Nanobody variants against an Actinomycetes N-acetyltransferase

Target, an N-acetyltransferase from Actinomycetes (possibly one domain of it): MLRALRGTPAERESPLHVWACGPGGELAGGLVGHTWTAWLHVAHLWVDARHRGAGLGSRLLAEAERVARDERGCTRVRLETWDFQAPGFYRRHGYEVVCVIEDYPPGITEYTLTKRLTHEPG

Starting binder, a nanobody numbered sequentially along its chain: QVQLQESGGGLVQAGGSLRLSCTTSGLTSSILSVSWFRQAPGEEREFVGAIRRRNGRTDYADSVKGRFTISRDNAKNTFYLQMNSLKTEDTAVYYCAAIVNPEGDDSVGIIYWGQGTQVTVSS

The two are predicted to dock like this:
Amino acid sequence: MLRALRGTPAERESPLHVWACGPGGELAGGLVGHTWTAWLHVAHLWVDARHRGAGLGSRLLAEAERVARDERGCTRVRLETWDFQAPGFYRRHGYEVVCVIEDYPPGITEYTLTKRLTHEPG
Amino acid sequence: QVQLQESGGGLVQAGGSLRLSCTTSGLTSSILSVSWFRQAPGEEREFVGAIRRRNGRTDYADSVKGRFTISRDNAKNTFYLQMNSLKTEDTAVYYCAAIVNPEGDDSVGIIYWGQGTQVTVSS
Repeated sequence: MLRALRGTPAERESPLHVWACGPGGELAGGLVGHTWTAWLHVAHLWVDARHRGAGLGSRLLAEAERVARDERGCTRVRLETWDFQAPGFYRRHGYEVVCVIEDYPPGITEYTLTKRLTHEPG
Repeated sequence: QVQLQESGGGLVQAGGSLRLSCTTSGLTSSILSVSWFRQAPGEEREFVGAIRRRNGRTDYADSVKGRFTISRDNAKNTFYLQMNSLKTEDTAVYYCAAIVNPEGDDSVGIIYWGQGTQVTVSS
């Protein structure tokens, strides 16, 4: 079954990267992740400091979700973060904390967040 | 603010190996992950791989998977890119970059770049 979901082997991760370039062609922000089965895993999401505060992080996340949902058939997203403030950003984008691992490593708390992707045309 | 300095670049024959180092300083406790990018002349900067600082999870571009390995030093200030089975197409300036946890409500990471180190792979 999983092998036939997208016409690709179910056991293989497929990279999903989203890049944003500034006016001069410079790399302004990026998202590194992959899809596996019906899941998008967001591994890294960043913006250049010169592009902070303009909603670029939100747009990168939204584009990754759109590609995962609309082009690859994903229904769920997961990610991990280690700072209390970072969960706030993701919660504002419809993510829920589903796991909190204290002392992983000692003195650090890891949060796992997930989101259900709904099929909503743009 | 985080500062990064790459080292270890140089000339190597195809099939050879090279290890790059990225030494980080400043607000290093805020680093979430370290990434390696590369840029050949006339091309866009290309993602090579990344390591999450806290749990060591790595992600790689398909073009280097199986040949390149990112690791970190227990001292927590240095990250490495081990490049094996080098090909002429790996010739580029290699940059390390740190994604740091920002303060405030804009919670996506902020990237800081090193200056780059040249890697040249000859046939």

All structures and binding effects described here are predicted by computation rather than measured in a laboratory.

1. Against the starting design, our first parent sequence, is p.Asn101Gly a stronger binder, a weaker binder, or no change? Prediction: Essentially no change. In the binder's CDR3 loop, Asn101 hydrogen-bonds to target Asp83, whereas glycine makes no lasting contact. Binder Arg52 and Asp59 also lose hydrogen bonds, while binder Asp105 gains a backbone bond to target Phe89, which may compensate. The parent sequence stays.

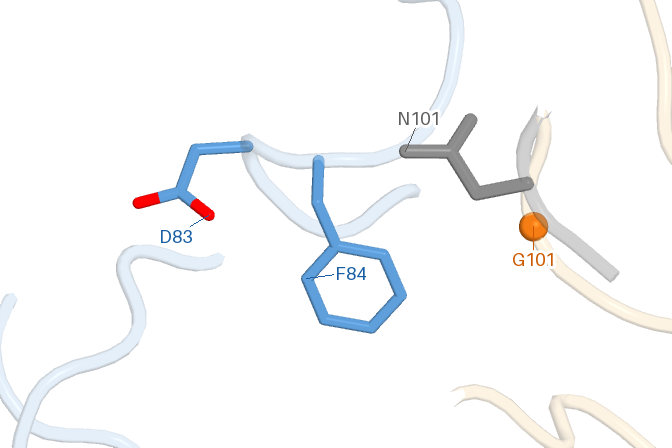
p.Asn101Gly near target Asp83 and Phe84, with old side chains gray, new ones orange and target residues blue in all close-ups. Only one of the repeated predictions is pictured each time, with dashes for its possible hydrogen bonds; only those that persist from model to model count as bonds in the text.

2. If p.Asp59Tyr were the only difference from the parent sequence, would binding remain the same? Prediction: No, it would decrease. Asp59, in CDR2, hydrogen-bonds to His44 on a target strand. The variant cannot be placed reliably, so its contacts are unknown, but a large ring may fit poorly where a short carboxylate sat. The mutation is dropped.

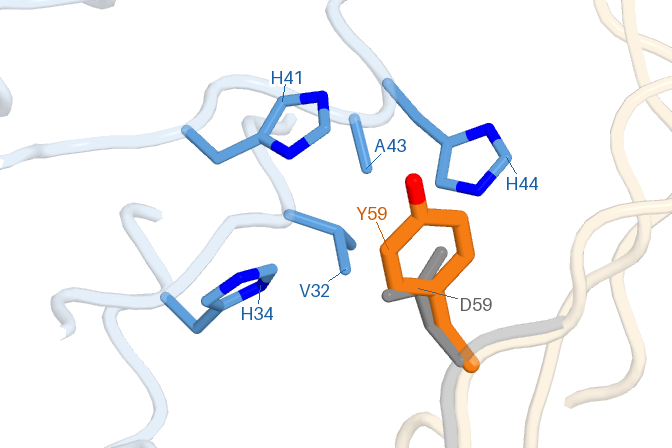
p.Asp59Tyr laid onto the parent's pose, near target Val32, His34, Ala43 and His44.

3. What verdict would you give p.Glu103Asp + p.Ser107Glu for binding the target? Prediction: Favourable; binding goes up. In CDR3, Glu103 has no lasting contact, and its replacement just brushes target Arg52. Ser107 only grazes target Ala86 and Phe89, whereas the longer glutamate hydrogen-bonds to the backbone of target Gly53. Binder Trp113 gains a hydrogen bond to target Asp48. Acidic groups plausibly suit this arginine-bearing loop, though neither mutation can be credited alone. Both enter the parent sequence.

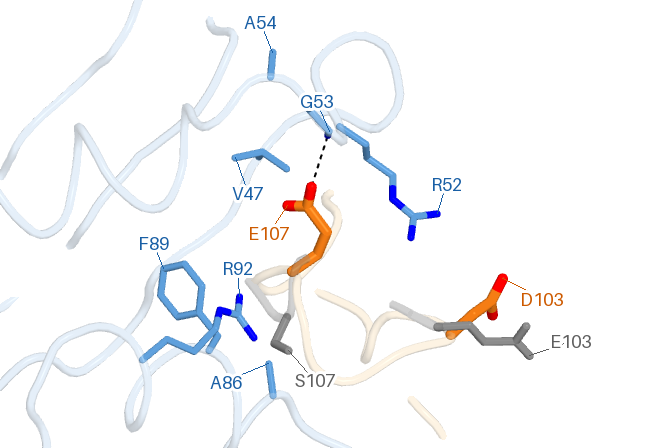
p.Glu103Asp + p.Ser107Glu near target Arg52, Gly53, Ala86 and Phe89.

4. Which bin does p.Ile51Thr + p.Glu107Ile belong in: stronger binder, weaker binder, or no change? Prediction: Weaker binder. CDR2 position 51 only skims target His44 with either side chain. At 107, isoleucine cannot keep glutamate's hydrogen bond to target Gly53 and merely brushes target Gln85. Losing that polar group may matter, but threonine could also unsettle the nanobody's own packing. Neither mutation is kept.

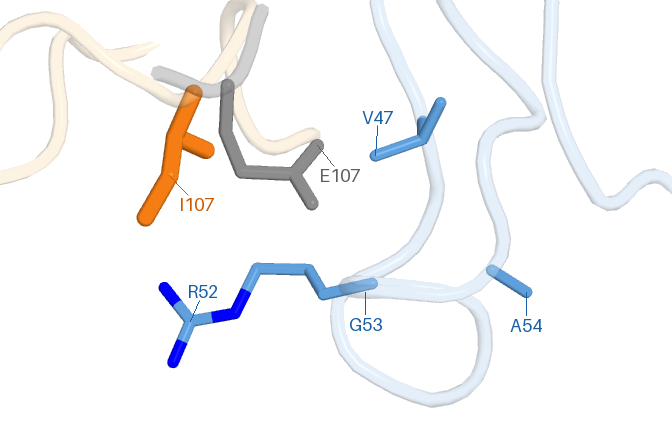
p.Glu107Ile near target Val47, Arg52, Gly53 and Ala54.

5. With p.Gly109Lys as the only mutation, would binding match the parent sequence? Prediction: No, it would fall sharply. Gly109, in CDR3, pairs backbone to backbone with target strand residues Leu45 and Val47. Such a close approach probably leaves little room for a side chain, although the lysine variant has no trustworthy pose to confirm this. Glycine stays.

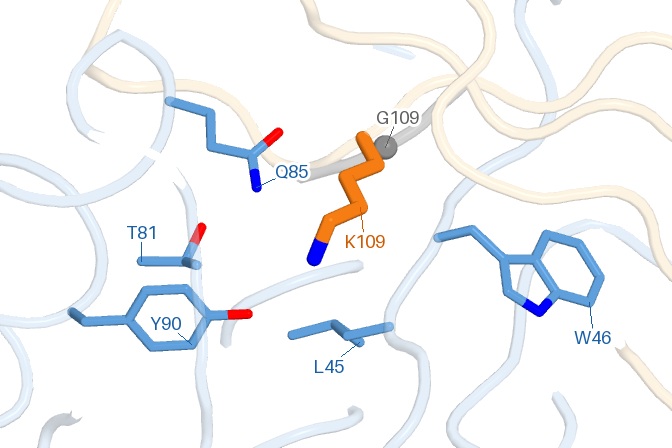
p.Gly109Lys near target Leu45, Trp46, Thr81, Gln85 and Tyr90.

6. How would you judge p.Asp105Glu for binding? Prediction: Neutral; binding is about flat. In CDR3, Asp105 rests against target Ala86 and forms a backbone hydrogen bond with Phe89 in a target helix. Glutamate keeps the charge but holds no persistent contact, and binder Glu107 loses its bond to target Gly53. These contacts therefore appear dispensable. The parent sequence is unchanged.

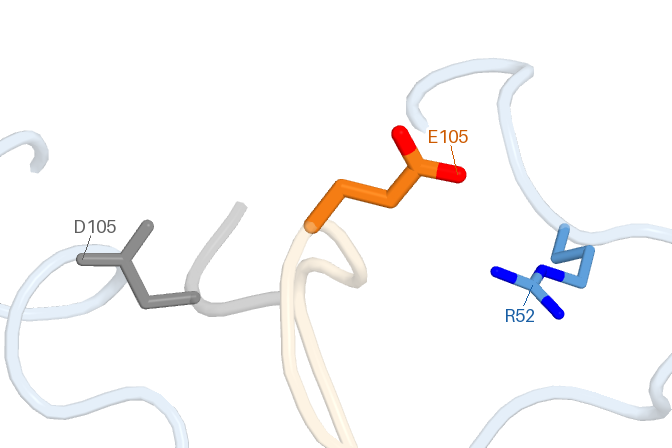
p.Asp105Glu near target Arg52, with the old binder laid onto the new pose.

7. On the current parent sequence, does p.Asn101Gly sort as stronger, weaker, or no change? Prediction: No appreciable change. Asn101 now lies against target Phe84 and Gln85 and hydrogen-bonds to the Phe84 backbone, all of which glycine gives up. Binder Phe37 leaves target Trp46, while binder Arg54 gains packing and a salt bridge with target Glu110. As in variant 1, the asparagine seems replaceable, perhaps because other contacts adjust. The mutation is not adopted.

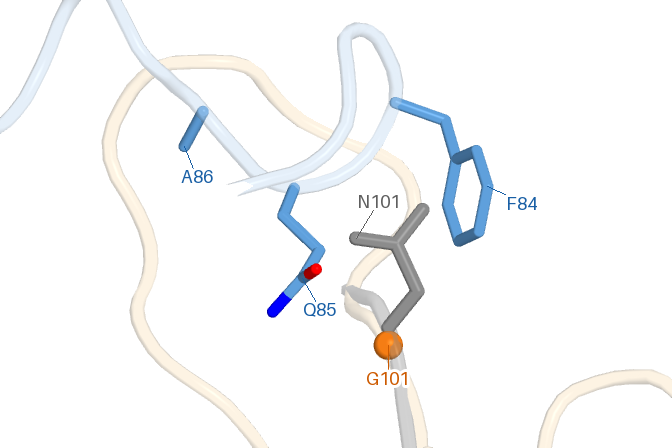
p.Asn101Gly near target Phe84, Gln85 and Ala86.

8. If p.Gly109Asp were the only difference, would binding hold steady? Prediction: No, it would decrease greatly. Aspartate packs against target Trp46, hydrogen-bonds to target Gln85 and keeps the backbone bond to Val47, but loses the one to Leu45. Binder Asn101 and Glu107 also lose their respective contacts with target Phe84 and Gly53. With both charges now tried, the likelier problem is that a side chain crowds the strand pairing. Glycine is retained.

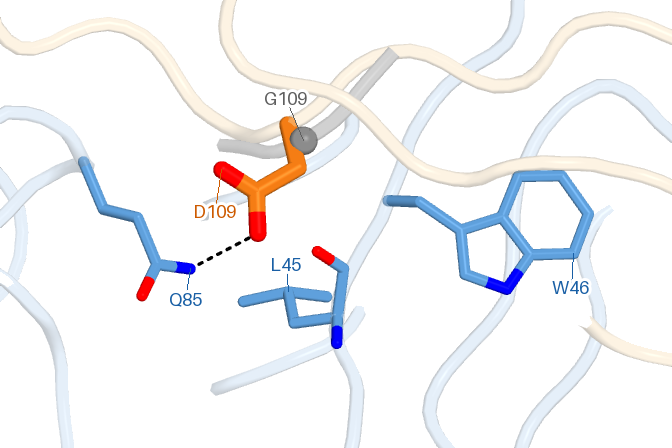
p.Gly109Asp near target Leu45, Trp46 and Gln85.

9. What is your verdict on p.Asp103Asn + p.Gly109His? Prediction: Very unfavourable; binding goes far down. Asn103 loses aspartate's faint contact with target Arg52. His109 keeps the backbone bond to target Val47, packs against Trp46 and hydrogen-bonds to Thr81 and the Leu45 backbone. However, Gly109's backbone-to-backbone pairing with Leu45 is gone, as is binder Ile111's with Val47. The mutations are not separated here, but the result fits the other replacements of Gly109. Both are discarded.

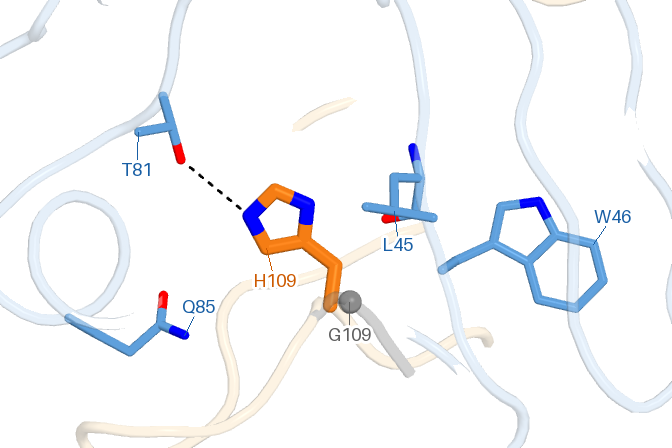
p.Gly109His near target Leu45, Trp46, Thr81 and Gln85.

10. Where would you place p.Pro102Ile + p.Ile110Pro: stronger binder, weaker binder, or no change? Prediction: Much weaker binder. In the parent's CDR3, Pro102 grazes target Arg52, and Ile110 packs against target Ala49 and Arg52. No dependable pose emerges for the variant. Proline restricts the backbone, so removing it at 102 or adding it between the strand-pairing residues 109 and 111 could distort the loop. Neither mutation goes forward.

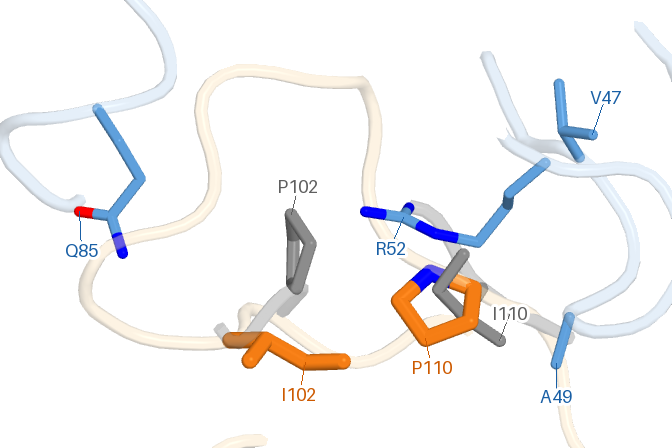
p.Pro102Ile + p.Ile110Pro near target Val47, Ala49, Arg52 and Gln85.

11. Would p.Asp59Phe alone leave binding the same? Prediction: No, it would drop steeply. Asp59 packs against target Val32 and hydrogen-bonds to His44, whereas phenylalanine settles against target Ala43. Binder Arg52 loses its salt bridge to target Glu80, binder Arg57 its hydrogen bond to target His34, and binder Asn101 its packing with target Phe84. The ring seems to displace its neighbours, which could also explain the tyrosine result. Aspartate stays.

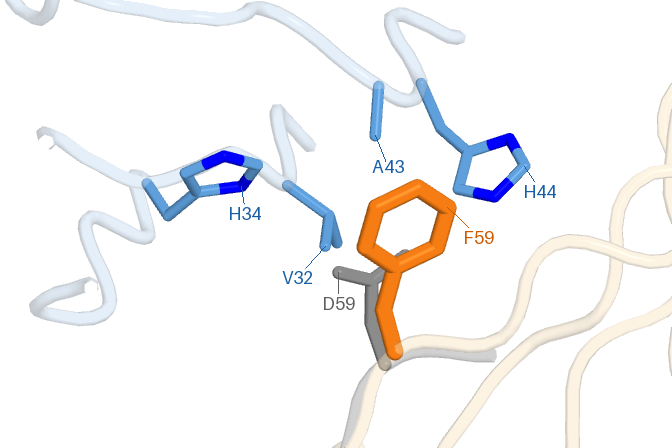
p.Asp59Phe near target Val32, His34, Ala43 and His44.

12. What verdict does p.Arg52Tyr earn for binding? Prediction: Strongly unfavourable; binding falls a long way. The binder's Arg52, in CDR2, lies against target His44 and Trp82 and engages Glu80 through both a salt bridge and a hydrogen bond to its backbone. Tyrosine packs against target Ala43 and His44 but offers the acid no positive charge. Binder Phe37, Ala50 and Asp59 lose packing too, suggesting that the arginine anchors this face. The parent sequence stands.

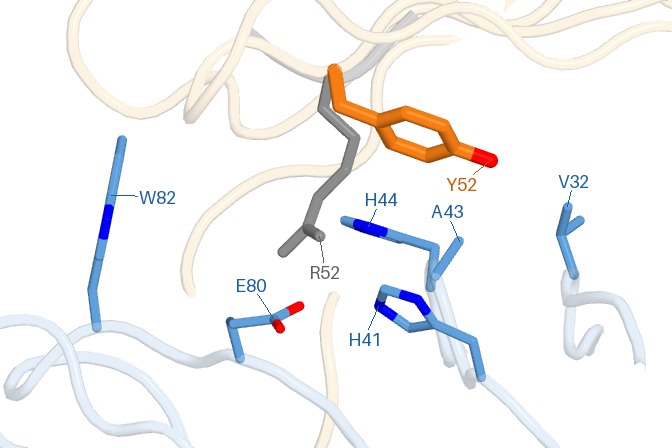
p.Arg52Tyr near target Ala43, His44, Glu80 and Trp82.

13. Is p.Asn55Asp a stronger binder, a weaker binder, or no change? Prediction: Stronger binder. Neither side chain at this CDR2 position makes sustained contact with the target. Nearby, however, binder Arg53 gains packing against target Trp82, and binder Arg54 gains packing and a salt bridge with target Glu80. The benefit looks indirect, perhaps because the new negative charge organizes an arginine-rich loop. The mutation joins the parent sequence.

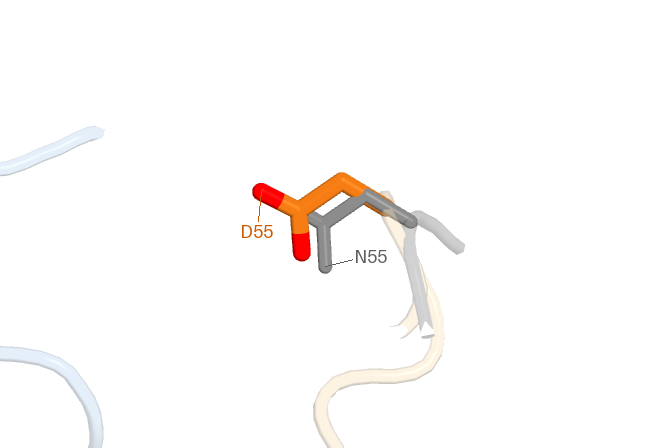
p.Asn55Asp, with no target residue close enough to be drawn.

14. If p.Asp59Trp were the sole difference, would binding stay level? Prediction: No, it would be much lower. In this parent, Asp59 packs against target Val32 without the His44 hydrogen bond. The tryptophan variant has no reliable placement. All three aromatic replacements lower predicted binding, which points toward limited space rather than that hydrogen bond alone. The mutation is set aside.

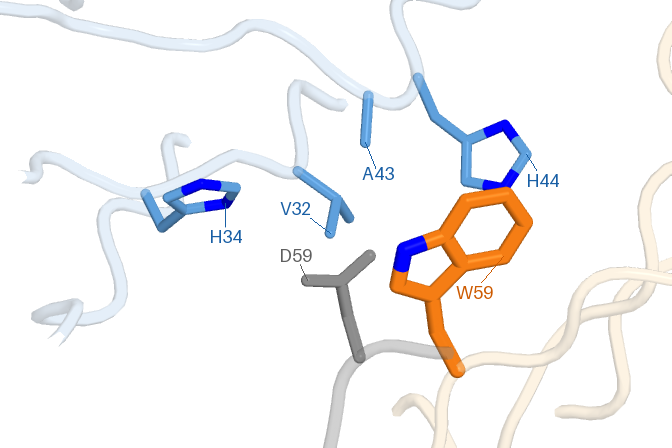
p.Asp59Trp near target Val32, His34, Ala43 and His44.

15. How would you rate p.Asp105Ser + p.Ile111Val for binding? Prediction: Unfavourable; binding goes down. Asp105 here only brushes target Gly88 and Phe89, whereas serine hydrogen-bonds to target Arg52. Val111, in CDR3, keeps isoleucine's packing against target Trp46 and Asp48 and its backbone bond to Val47. Binder Asp106 trades packing against target Arg92 for hydrogen bonds to the Gly88 and Phe89 backbone, and binder Gly109 loses its bond to target Leu45. Frayed strand pairing may be the cost, though either mutation could cause it. Neither is kept.

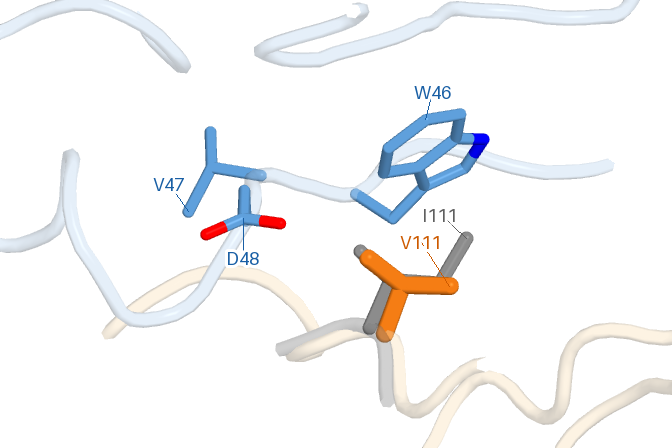
p.Ile111Val near target Trp46, Val47 and Asp48.

16. Which bin fits p.Arg54Ile: stronger binder, weaker binder, or no change? Prediction: Stronger binder. Arg54, in CDR2, lies against target Trp82 and forms salt bridges with Glu80 and Glu110. Isoleucine gives up those bridges and nestles against target Trp82, Phe84 and Pro105. Binder Arg52 gains packing against Trp82 and binder Asp59 regains its bond to target His44, although binder Arg53 and Arg57 lose packing and Asp55 approaches the like-charged target Glu110. Covering this hydrophobic patch apparently outweighs the losses, perhaps because water competes with surface salt bridges. This variant becomes the parent sequence.

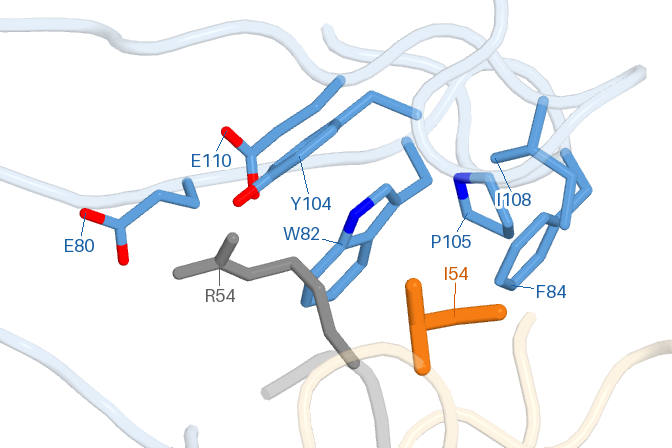
p.Arg54Ile near target Glu80, Trp82, Phe84, Pro105 and Glu110.

17. With only p.Arg53Lys added, would binding remain the same? Prediction: No, it would decrease. In CDR2, Arg53 just grazes target Phe84, and lysine keeps the charge without any stable contact. Binder Asp105 gains packing against target Ala86, and binder Asp55 no longer sits near target Glu110. These small, seemingly harmless shifts do not explain the decline. Arginine is retained.

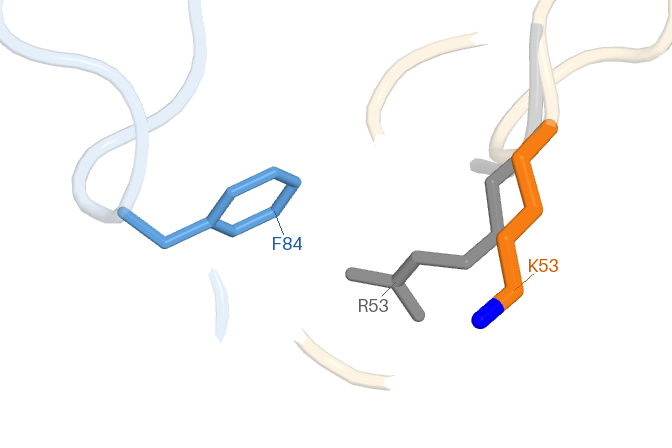
p.Arg53Lys near target Phe84.

18. What verdict would you give p.Arg52Ser? Prediction: Very unfavourable; binding goes down sharply. Serine only skims target His44, losing arginine's packing against His44 and Trp82 and its salt bridge to Glu80. Across the interface, binder Glu107 loses a salt bridge with the target's own Arg52. New packing by binder Phe37 and Asp62 evidently cannot compensate. Together with tyrosine, this suggests the position needs both reach and positive charge. The parent sequence stays.

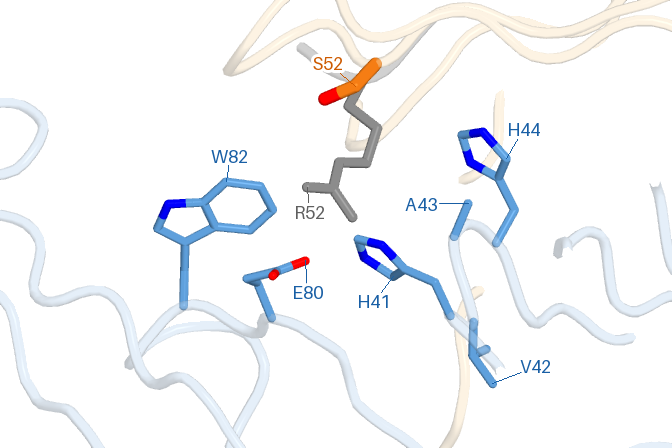
p.Arg52Ser near target His41, Ala43, His44, Glu80 and Trp82.

The best design is variant 16, carrying p.Arg54Ile + p.Asn55Asp + p.Glu103Asp + p.Ser107Glu. It is predicted to bind far better than the starting design, with a confidently modelled interface.

Final binder: QVQLQESGGGLVQAGGSLRLSCTTSGLTSSILSVSWFRQAPGEEREFVGAIRRIDGRTDYADSVKGRFTISRDNAKNTFYLQMNSLKTEDTAVYYCAAIVNPDGDDEVGIIYWGQGTQVTVSS

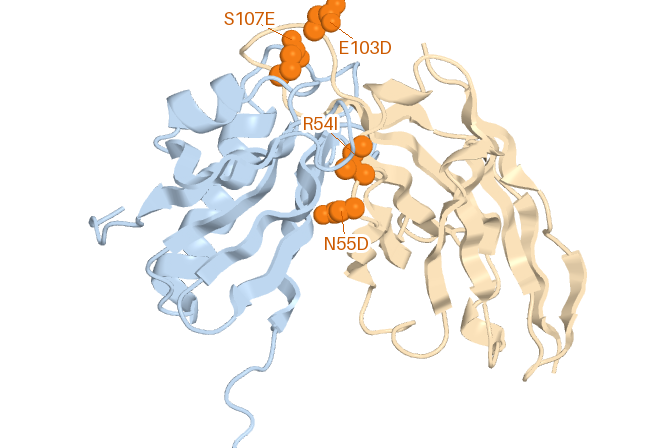
The final complex, with the target pale blue, the binder pale orange and side chains that differ from the start as orange spheres.

What does this target want from a binder? In CDR3, the predictions favor close backbone pairing with target Leu45 and Val47, through glycine at binder position 109 and the backbone of Ile111. The hydrophobic side chains of binder Val108, Ile110 and Ile111 pack around that pairing. Acidic residues at binder 103 and 107, favored as a pair, accompany it, with Glu107 reaching target Arg52.

In CDR2, the predictions favor arginine at 52 to meet target Glu80, His44 and Trp82, a hydrophobic isoleucine at 54 for target Trp82, Phe84 and Pro105, and a compact aspartate at 59 beside target Val32 and His44. They also prefer Arg53 and Asp55, despite little direct contact. Binder framework residues Phe37, Phe47 and Trp113, never varied here, cover the patch formed by target His17, Trp19, Leu27 and Val32.

Binder position 101 tolerates glycine and 105 tolerates glutamate. The predictions argue against adding a side chain at 109, putting an aromatic ring at 59, removing the arginine at 52, or shifting CDR3's proline from 102 to 110.